The target is a thymidylate kinase-like domain-containing protein from Candidatus Moranbacteria, possibly one domain of it: MNIFFHHHTLPRIALFATLRYMKCITFSGVDGSGKSTQLQMLREKLERENWNVAYFHATEFSLANKIARFFKGQKTFEPGKEKAVTKASFFSLIIRQKFLLIDIFRFHLFLRKLKKENCDYLLSDRYFYDSVINMEYLASGRYLLFLSFIDAFIPRPDLALYFDAMPENIMSRINPPEQGIEYLRTKQELFQKKIKDWNMTVIDASKEKEIIFQEITEKNND

The starting design is a 65-residue minibinder: MTLEEKLAYATFHRRGDLVELQDPDGNVFDAYDLRDYDEEQQRLILAFARFFNISWSAYLKAVLG

The predicted pose of the binder on its target:
């Protein structure tokens, strides 16, 4: 009789339990694409299933944006209230690139903290992918020497969701974004170019909310 | 000095156990308290701060001529 095998069954089970990893799911796309709704629905489902879920918002996390809000007298981040910048000086683009690199480093430290806290899921409302797209949009064809280098340091999420919304559908809403249809078209084109490189799962934002959620939960179970 | 200028010239400075991101006037925008990190992370913070400070000068040279 192998008594050693029976006694070590529990330690092997405990070892798997202590080898927890955190699953990072990111939600990218323009405002009005439904990404925040889906994030909240997934968060609620995972919490009902007793997972430890952390929330991350790339714009709120941004050090440069925190500093800018402080100087404008904005003391708290107000989700959904900010407007995307549509123009930037070349000097501003350089600063944004350097601070994006700082933020990616800060995010690596943040991930280690969450793992020490036994977080099971990190749900990211926007991600550094959105930040890269924003900088490419603001560059308007100008060369961004450092951006390709920065992109290489972005931690790869386990599931990167891109909510592909038709610009015309977003503009037909009661309160369309003030940035206009050309902004939406340009961002859609920029994201389309990155889908393969970032291994993004494309979500058709025109589908019904519950159908989209089922697709996301099925993809998360893969 | 504009906010953009403050951010452009901001660099990391070690002050005891703190690694602070400061503008030239000494205003602190962010800080790492090394006591909150293990030895590997402390080495990474110090290495990153040095890299960031060096790269700021290289940025201006490359883009301004």
């Amino acid at each position: 009789m192998n008594i050693f095998f029976h006694h070590h069954t529990l330690p092997r089970i405990a070892l798997f339990a202590t080898l927890r990893y955190m699953k990072c799911i990111t939600f990218s796309g323009v405002d009005g694409s439904g990404k925040s709704t889906q994030l909240q629905m997934l968060r609620e489902k995972l919490e009902r299933e007793n997972w430890n879920v952390a929330y991350f918002h790339a714009t709120e996390f941004s050090l440069a944006n925190k500093i800018a809000r402080f100087f404008k007298g904005q003391k708290t981040f107000e989700p959904g209230k900010e407007k995307a910048v549509t123009k930037a000086s070349f000097f501003s683009l350089i600063i944004r690139q350097k601070f994006l690199l700082i933020d990616i480093f800060r995010f690596h430290l943040f991930l280690r903290k969450l793992k020490k806290e036994n977080c099971d899921y990190l749900l990211s409302d926007r991600y550094f992918y959105d930040s890269v797209i924003n900088m490419e949009y603001l560059a308007s064809g100008r060369y961004l020497l450092f951006l390709s280098f920065i992109d290489a340091f972005i931690p790869r999420p386990d599931l990167a969701l891109y909510f592909d919304a038709m610009p015309e559908n977003i503009m037909s809403r009661i309160n369309p974004p003030e940035q206009g249809i050309e902004y939406l078209r340009t961002k859609q084109e920029l994201f389309q170019k990155k889908i393969k490189d970032w291994n993004m799962t494309v979500i058709d934002a025109s589908k019904e909310k519950e159908i989209i959620f089922q697709e996301i939960t099925e993809k998360n179970n893969d | 000095m504009t906010l953009e200028e403050k951010l452009a010239y901001a660099t990391f400075h070690r002050r005891g156990d703190l690694v602070e991101l400061q503008d030239p006037d000494g205003n602190v925008f962010d800080a790492y308290d090394l006591r909150d990190y293990d030895e590997e992370q402390q080495r990474l913070i110090l290495a990153f701060a040095r890299f960031f400070n060096i790269s700021w000068s290289a940025y201006l040279k490359a883009v301004l001529g």

The site is a mostly helical, hydrophobic surface. Target residues F91, I94, I95, F99, L101, I102, F105 and L109 run along it, flanked by L63, I67 and F71 and by F146 and F149, with positive charges at K98, R106, R112 and K116. The binder meets it with two helices, three strands and their loops. Every structure and outcome here comes from computational prediction, with no assay behind it.

The first mutant is L3W/F48Y. In the starting design, binder L3 in the first helix rests on target F71, and binder F48 in the second helix sits against target L101, I102 and F105. If both mutations are applied, predicted binding falls sharply. The mutant has no reliable pose, so the starting design remains the incumbent. A hydroxyl among nonpolar side chains could be costly, as could the bulk of tryptophan, but the two cannot be separated.

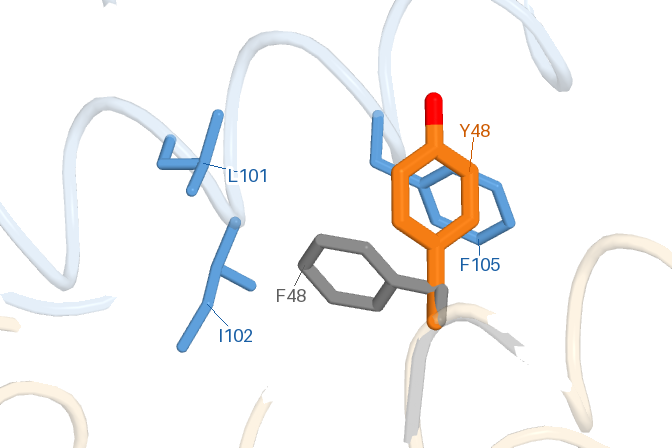
F48Y overlaid on the incumbent's pose near target L101, I102 and F105, with the old side chain gray, the new one orange and target residues blue. Throughout, dashed lines are the polar contacts of just the one model drawn; the description keeps to bonds found in a majority of the models.

Q41A shortens a second-helix glutamine that touches target L109. It yields a binder expected to grip the target far more firmly, and this becomes the incumbent. A41 only grazes target R112, but contacts appear elsewhere: binder E5, F52 and W56 reach target F91, L101 and F146, respectively. The small, helix-favoring alanine may let the whole binder settle more closely.

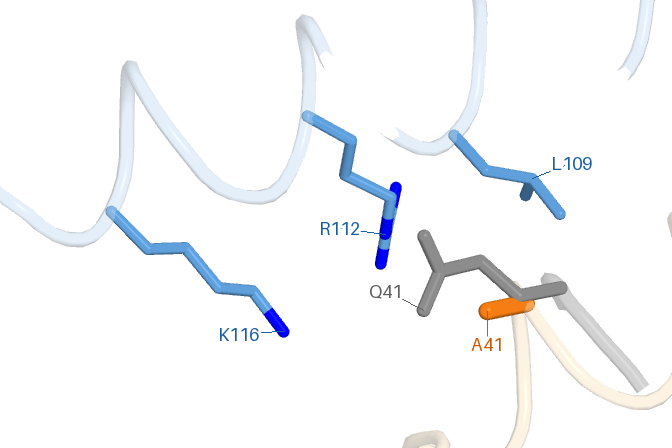
Q41A with target L109, R112 and K116.

L7W/L44I changes both helices. Binder L7 lies against target I67, I95 and F99 and makes a backbone hydrogen bond to target K98, while binder L44 touches target F105. With this pair, modelled binding is far below the incumbent's. No dependable complex emerges. Tryptophan may overfill the space around position 7, or the beta-branched isoleucine may fit its helix poorly.

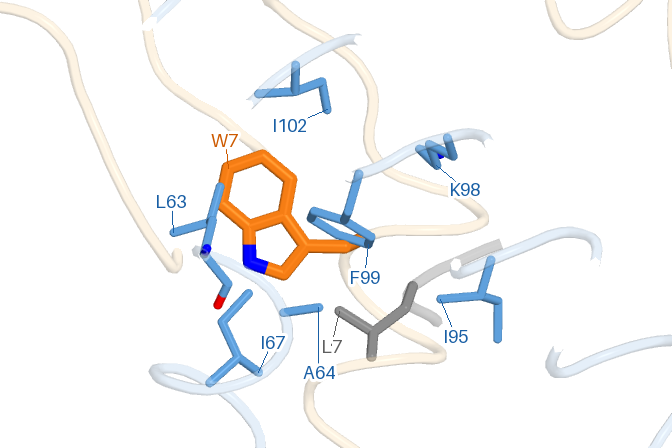
L7W overlaid on the incumbent's pose, with target residues including I67, I95, K98 and F99.

I45N replaces a second-helix isoleucine that contacts target F105 and L109. In the prediction, the mutant underperforms the incumbent by a wide margin and cannot be placed with confidence. Asparagine is similar in size but polar, and these two target side chains offer its amide no good hydrogen-bond partner. The position probably needs a hydrophobic residue.

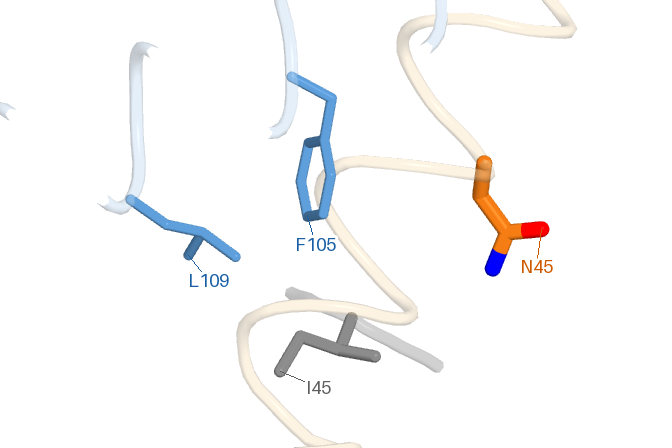
I45N overlaid on the incumbent's pose beside target F105 and L109.

S55V alters a second-helix serine that has no consistent contact with the target. Introducing it raises predicted affinity, and the incumbent now carries Q41A/S55V. V55 meets target F146 and F149, although binder L64 loses touch with target F90. The gain likely comes from putting nonpolar surface against two aromatic rings that serine does not engage.

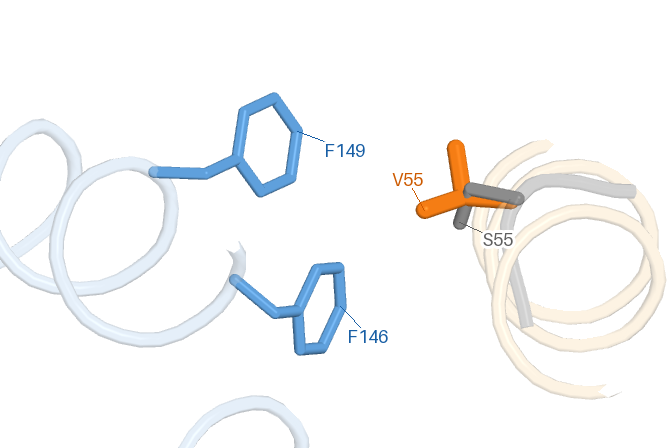
S55V with target F146 and F149.

L21K changes a second-strand leucine that leans on target F99. On this prediction, the mutation would make binding much weaker. The mutant finds no convincing pose, plausibly because lysine removes a hydrophobic contact and brings a charge that is costly to bury.

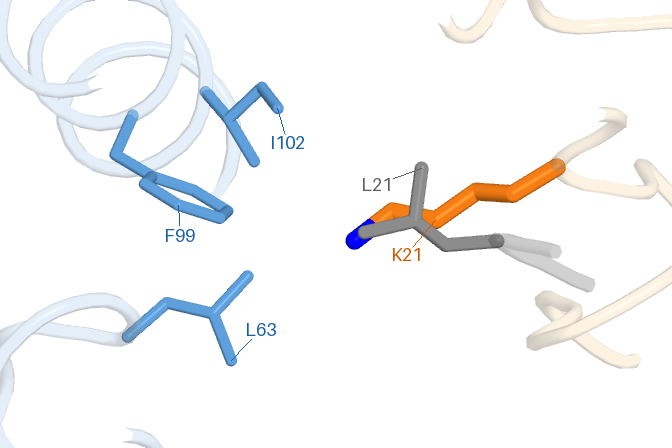
L21K with target L63, F99 and I102.

D30Y/Y32F changes the third strand, where binder D30 touches target L63 and binder Y32 lies on target F105 and L109. If this pair is applied, computed binding goes up, and both mutations join the incumbent. Y30 keeps the L63 contact, rests against target R106 and hydrogen-bonds to it. F32 touches target F105, R106 and L109, while binder F29 loses target I67. A ring probably suits the target's leucine better than a carboxylate does, though neither mutation is tested alone.

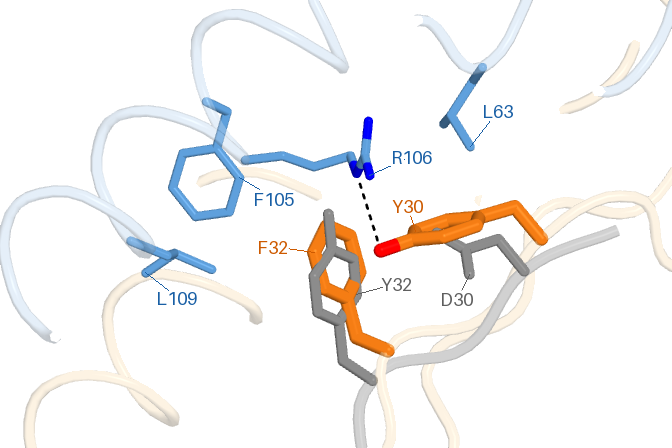
D30Y and Y32F with target L63, F105, R106 and L109.

Y37I/L44I replaces a loop tyrosine that touches target L109 and the leucine that touches target F105. The resulting binder is predicted to hold the target far less firmly than the incumbent does, and its placement is uncertain. L44I has now appeared in two large losses, which casts suspicion on beta branching there, but its partner mutation could be responsible each time.

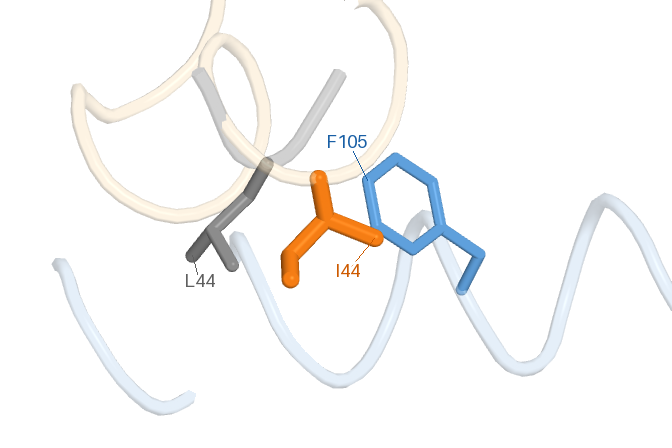
L44I overlaid on the incumbent's pose beside target F105.

A10F/Y59E changes a loop alanine with a backbone hydrogen bond to target K98, and a second-helix tyrosine that contacts target I94 and F146 and hydrogen-bonds to Q97. With these two, predicted binding is down steeply against the incumbent. F10 keeps the backbone bond and adds target F99, but E59 retains only F146. Binder L7 loses target K98 and F99, and binder F52 loses target L101, although binder L21 and W56 gain target I102 and Q97, respectively. A charge in place of the ring at 59 is a likely cost, but F10 may also displace L7.

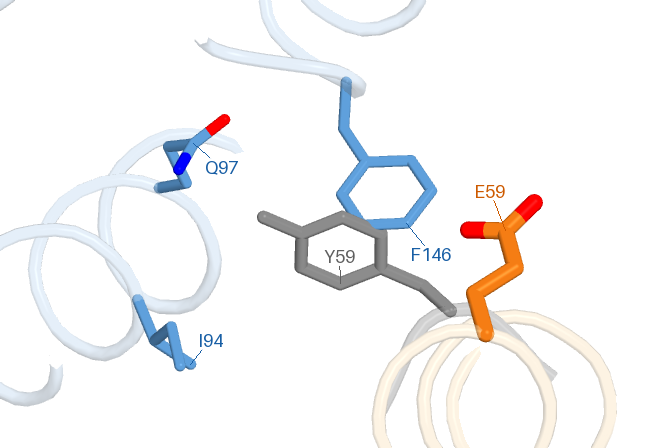
Y59E with target I94, Q97 and F146.

Y30F removes the hydroxyl from a tyrosine that touches target L63 and R106 and hydrogen-bonds to the latter. As modelled, binding would be about the same, so the incumbent keeps Y30. F30 holds both packing contacts without the hydrogen bond, which suggests that the bond contributes little.

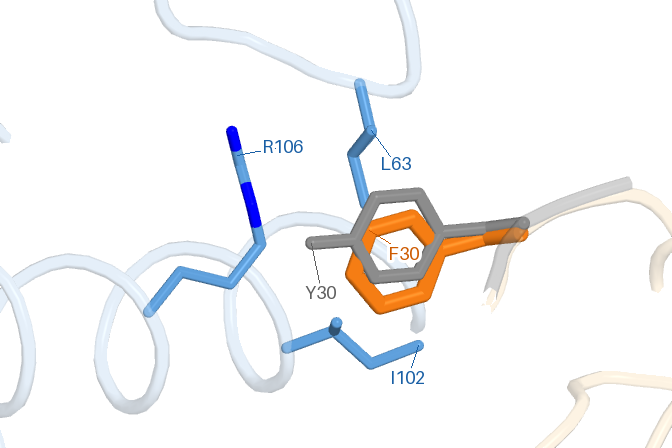
Y30F with target L63, I102 and R106.

E4L replaces a first-helix glutamate lying against target F91 and I95. The mutant roughly matches the incumbent in predicted binding and is not carried forward. L4 touches the same two residues, so glutamate's methylene groups may already supply the useful nonpolar contact.

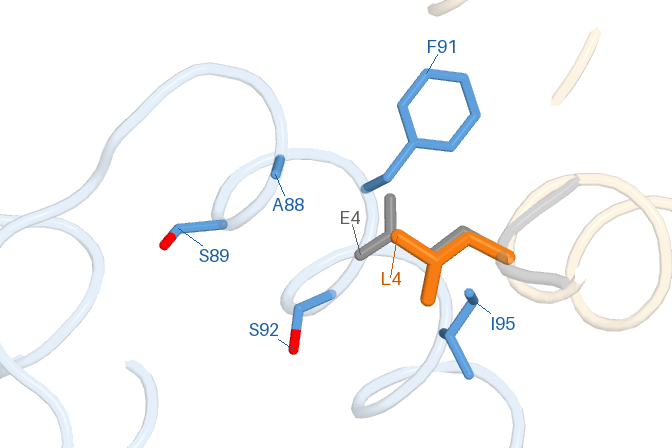
E4L with target A88, S89, F91, S92 and I95.

F48I/F51M replaces two rings on the second helix: binder F48 contacts target L101, I102 and F105, and binder F51 contacts target F149. Introducing the pair greatly lowers expected affinity. I48 reaches only F105, and M51 makes no lasting contact. Binder F32, L44 and I45 all lose target F105, while binder A8, F29 and W56 pick up target I95, I67 and Q97, respectively. One or both rings seem to keep the binder seated around F105.

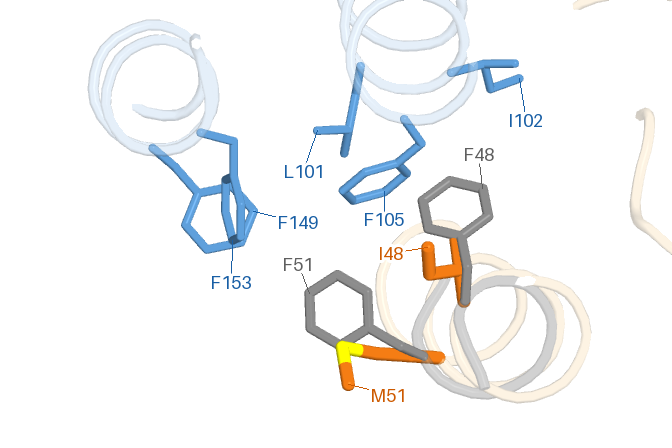
F48I and F51M with target L101, I102, F105, F149 and F153.

A10E/E40P alters the loop alanine whose backbone bonds to target K98, and a second-helix glutamate that lies against target R112 and forms a salt bridge with it. If both are applied, predicted binding stays about level, and the incumbent stands. E10 forms a salt bridge with K98, while P40 only brushes R112. Binder L7 loses target I67 and F99, and binder A8 loses its backbone bond to K98. Gains and losses may cancel, or neither mutation may matter much.

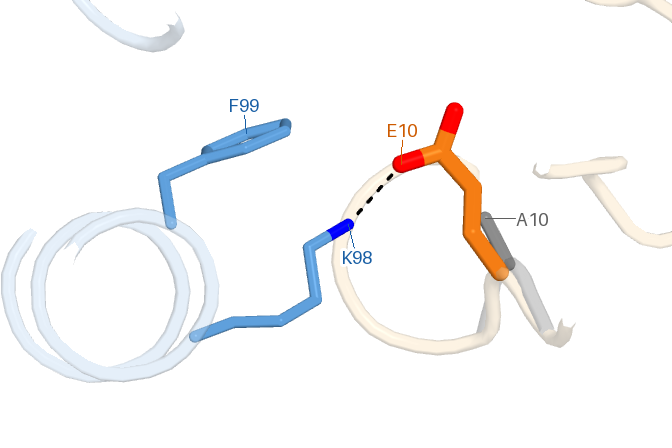
A10E with target K98 and F99.

A8V enlarges a first-helix alanine that touches target F91 and makes a backbone hydrogen bond to target K98. It yields a binder computed to grip about as firmly as the incumbent, and is not kept. V8 preserves both interactions and adds target I94 and I95. The contacts do not explain why this extra packing brings no gain.

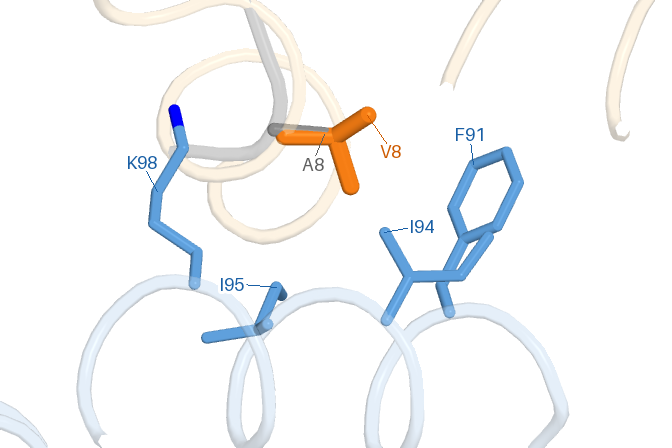
A8V with target F91, I94, I95 and K98.

A10R/L21R replaces the loop alanine bonded to target K98 and the strand leucine resting on target F99. With both arginines, modelled binding drops far below the incumbent's, and no trustworthy pose remains. The result echoes L21K and fits the idea that position 21 tolerates positive charge poorly, though R10 might also repel target K98.

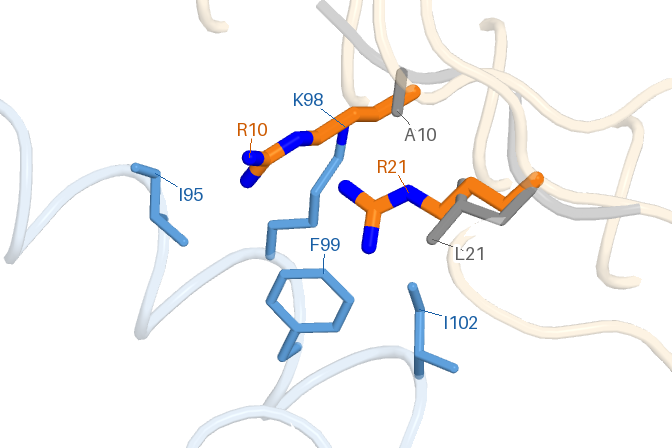
A10R and L21R overlaid on the incumbent's pose with target I95, K98, F99 and I102.

The best design overall carries D30Y/Y32F/Q41A/S55V, has a confidently modelled interface and is predicted to bind far better than the start: MTLEEKLAYATFHRRGDLVELQDPDGNVFYAFDLRDYDEEAQRLILAFARFFNIVWSAYLKAVLG

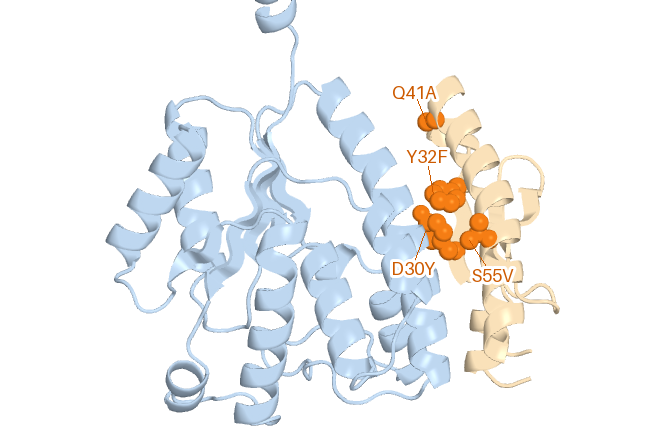
The whole final complex, with the target pale blue, the binder pale orange and side chains that differ from the start as orange spheres.

The predictions favor a broad hydrophobic face on the binder. At its center, binder F32, Y37, L44, I45, F48 and F52 cover target L101, I102, F105 and L109. Binder L7 and L21 meet target F99, while binder F51, V55, W56 and Y59 cover target I94, F146 and F149. Single mutations give the clearest preferences: hydrophobic side chains at binder positions 21 and 45, a small residue at 41 and a compact nonpolar one at 55. Tyrosine or phenylalanine at 30 is favored in combination with phenylalanine at 32.

Polar contacts complete the modelled interface, with backbone bonds from binder L7, A8 and A10 to target K98, and salt bridges from binder D38 to target R112 and K116 and from binder E40 to R112. Binder positions 4 and 8 accept more hydrophobic side chains without a predicted gain.

The predictions argue against positive charge at binder position 21 and a polar amide at 45. Evidence from paired mutations, which is less certain, also warns against tryptophan at 3 or 7, isoleucine at 44, and replacing the existing aromatics at 37, 48, 51 and 59.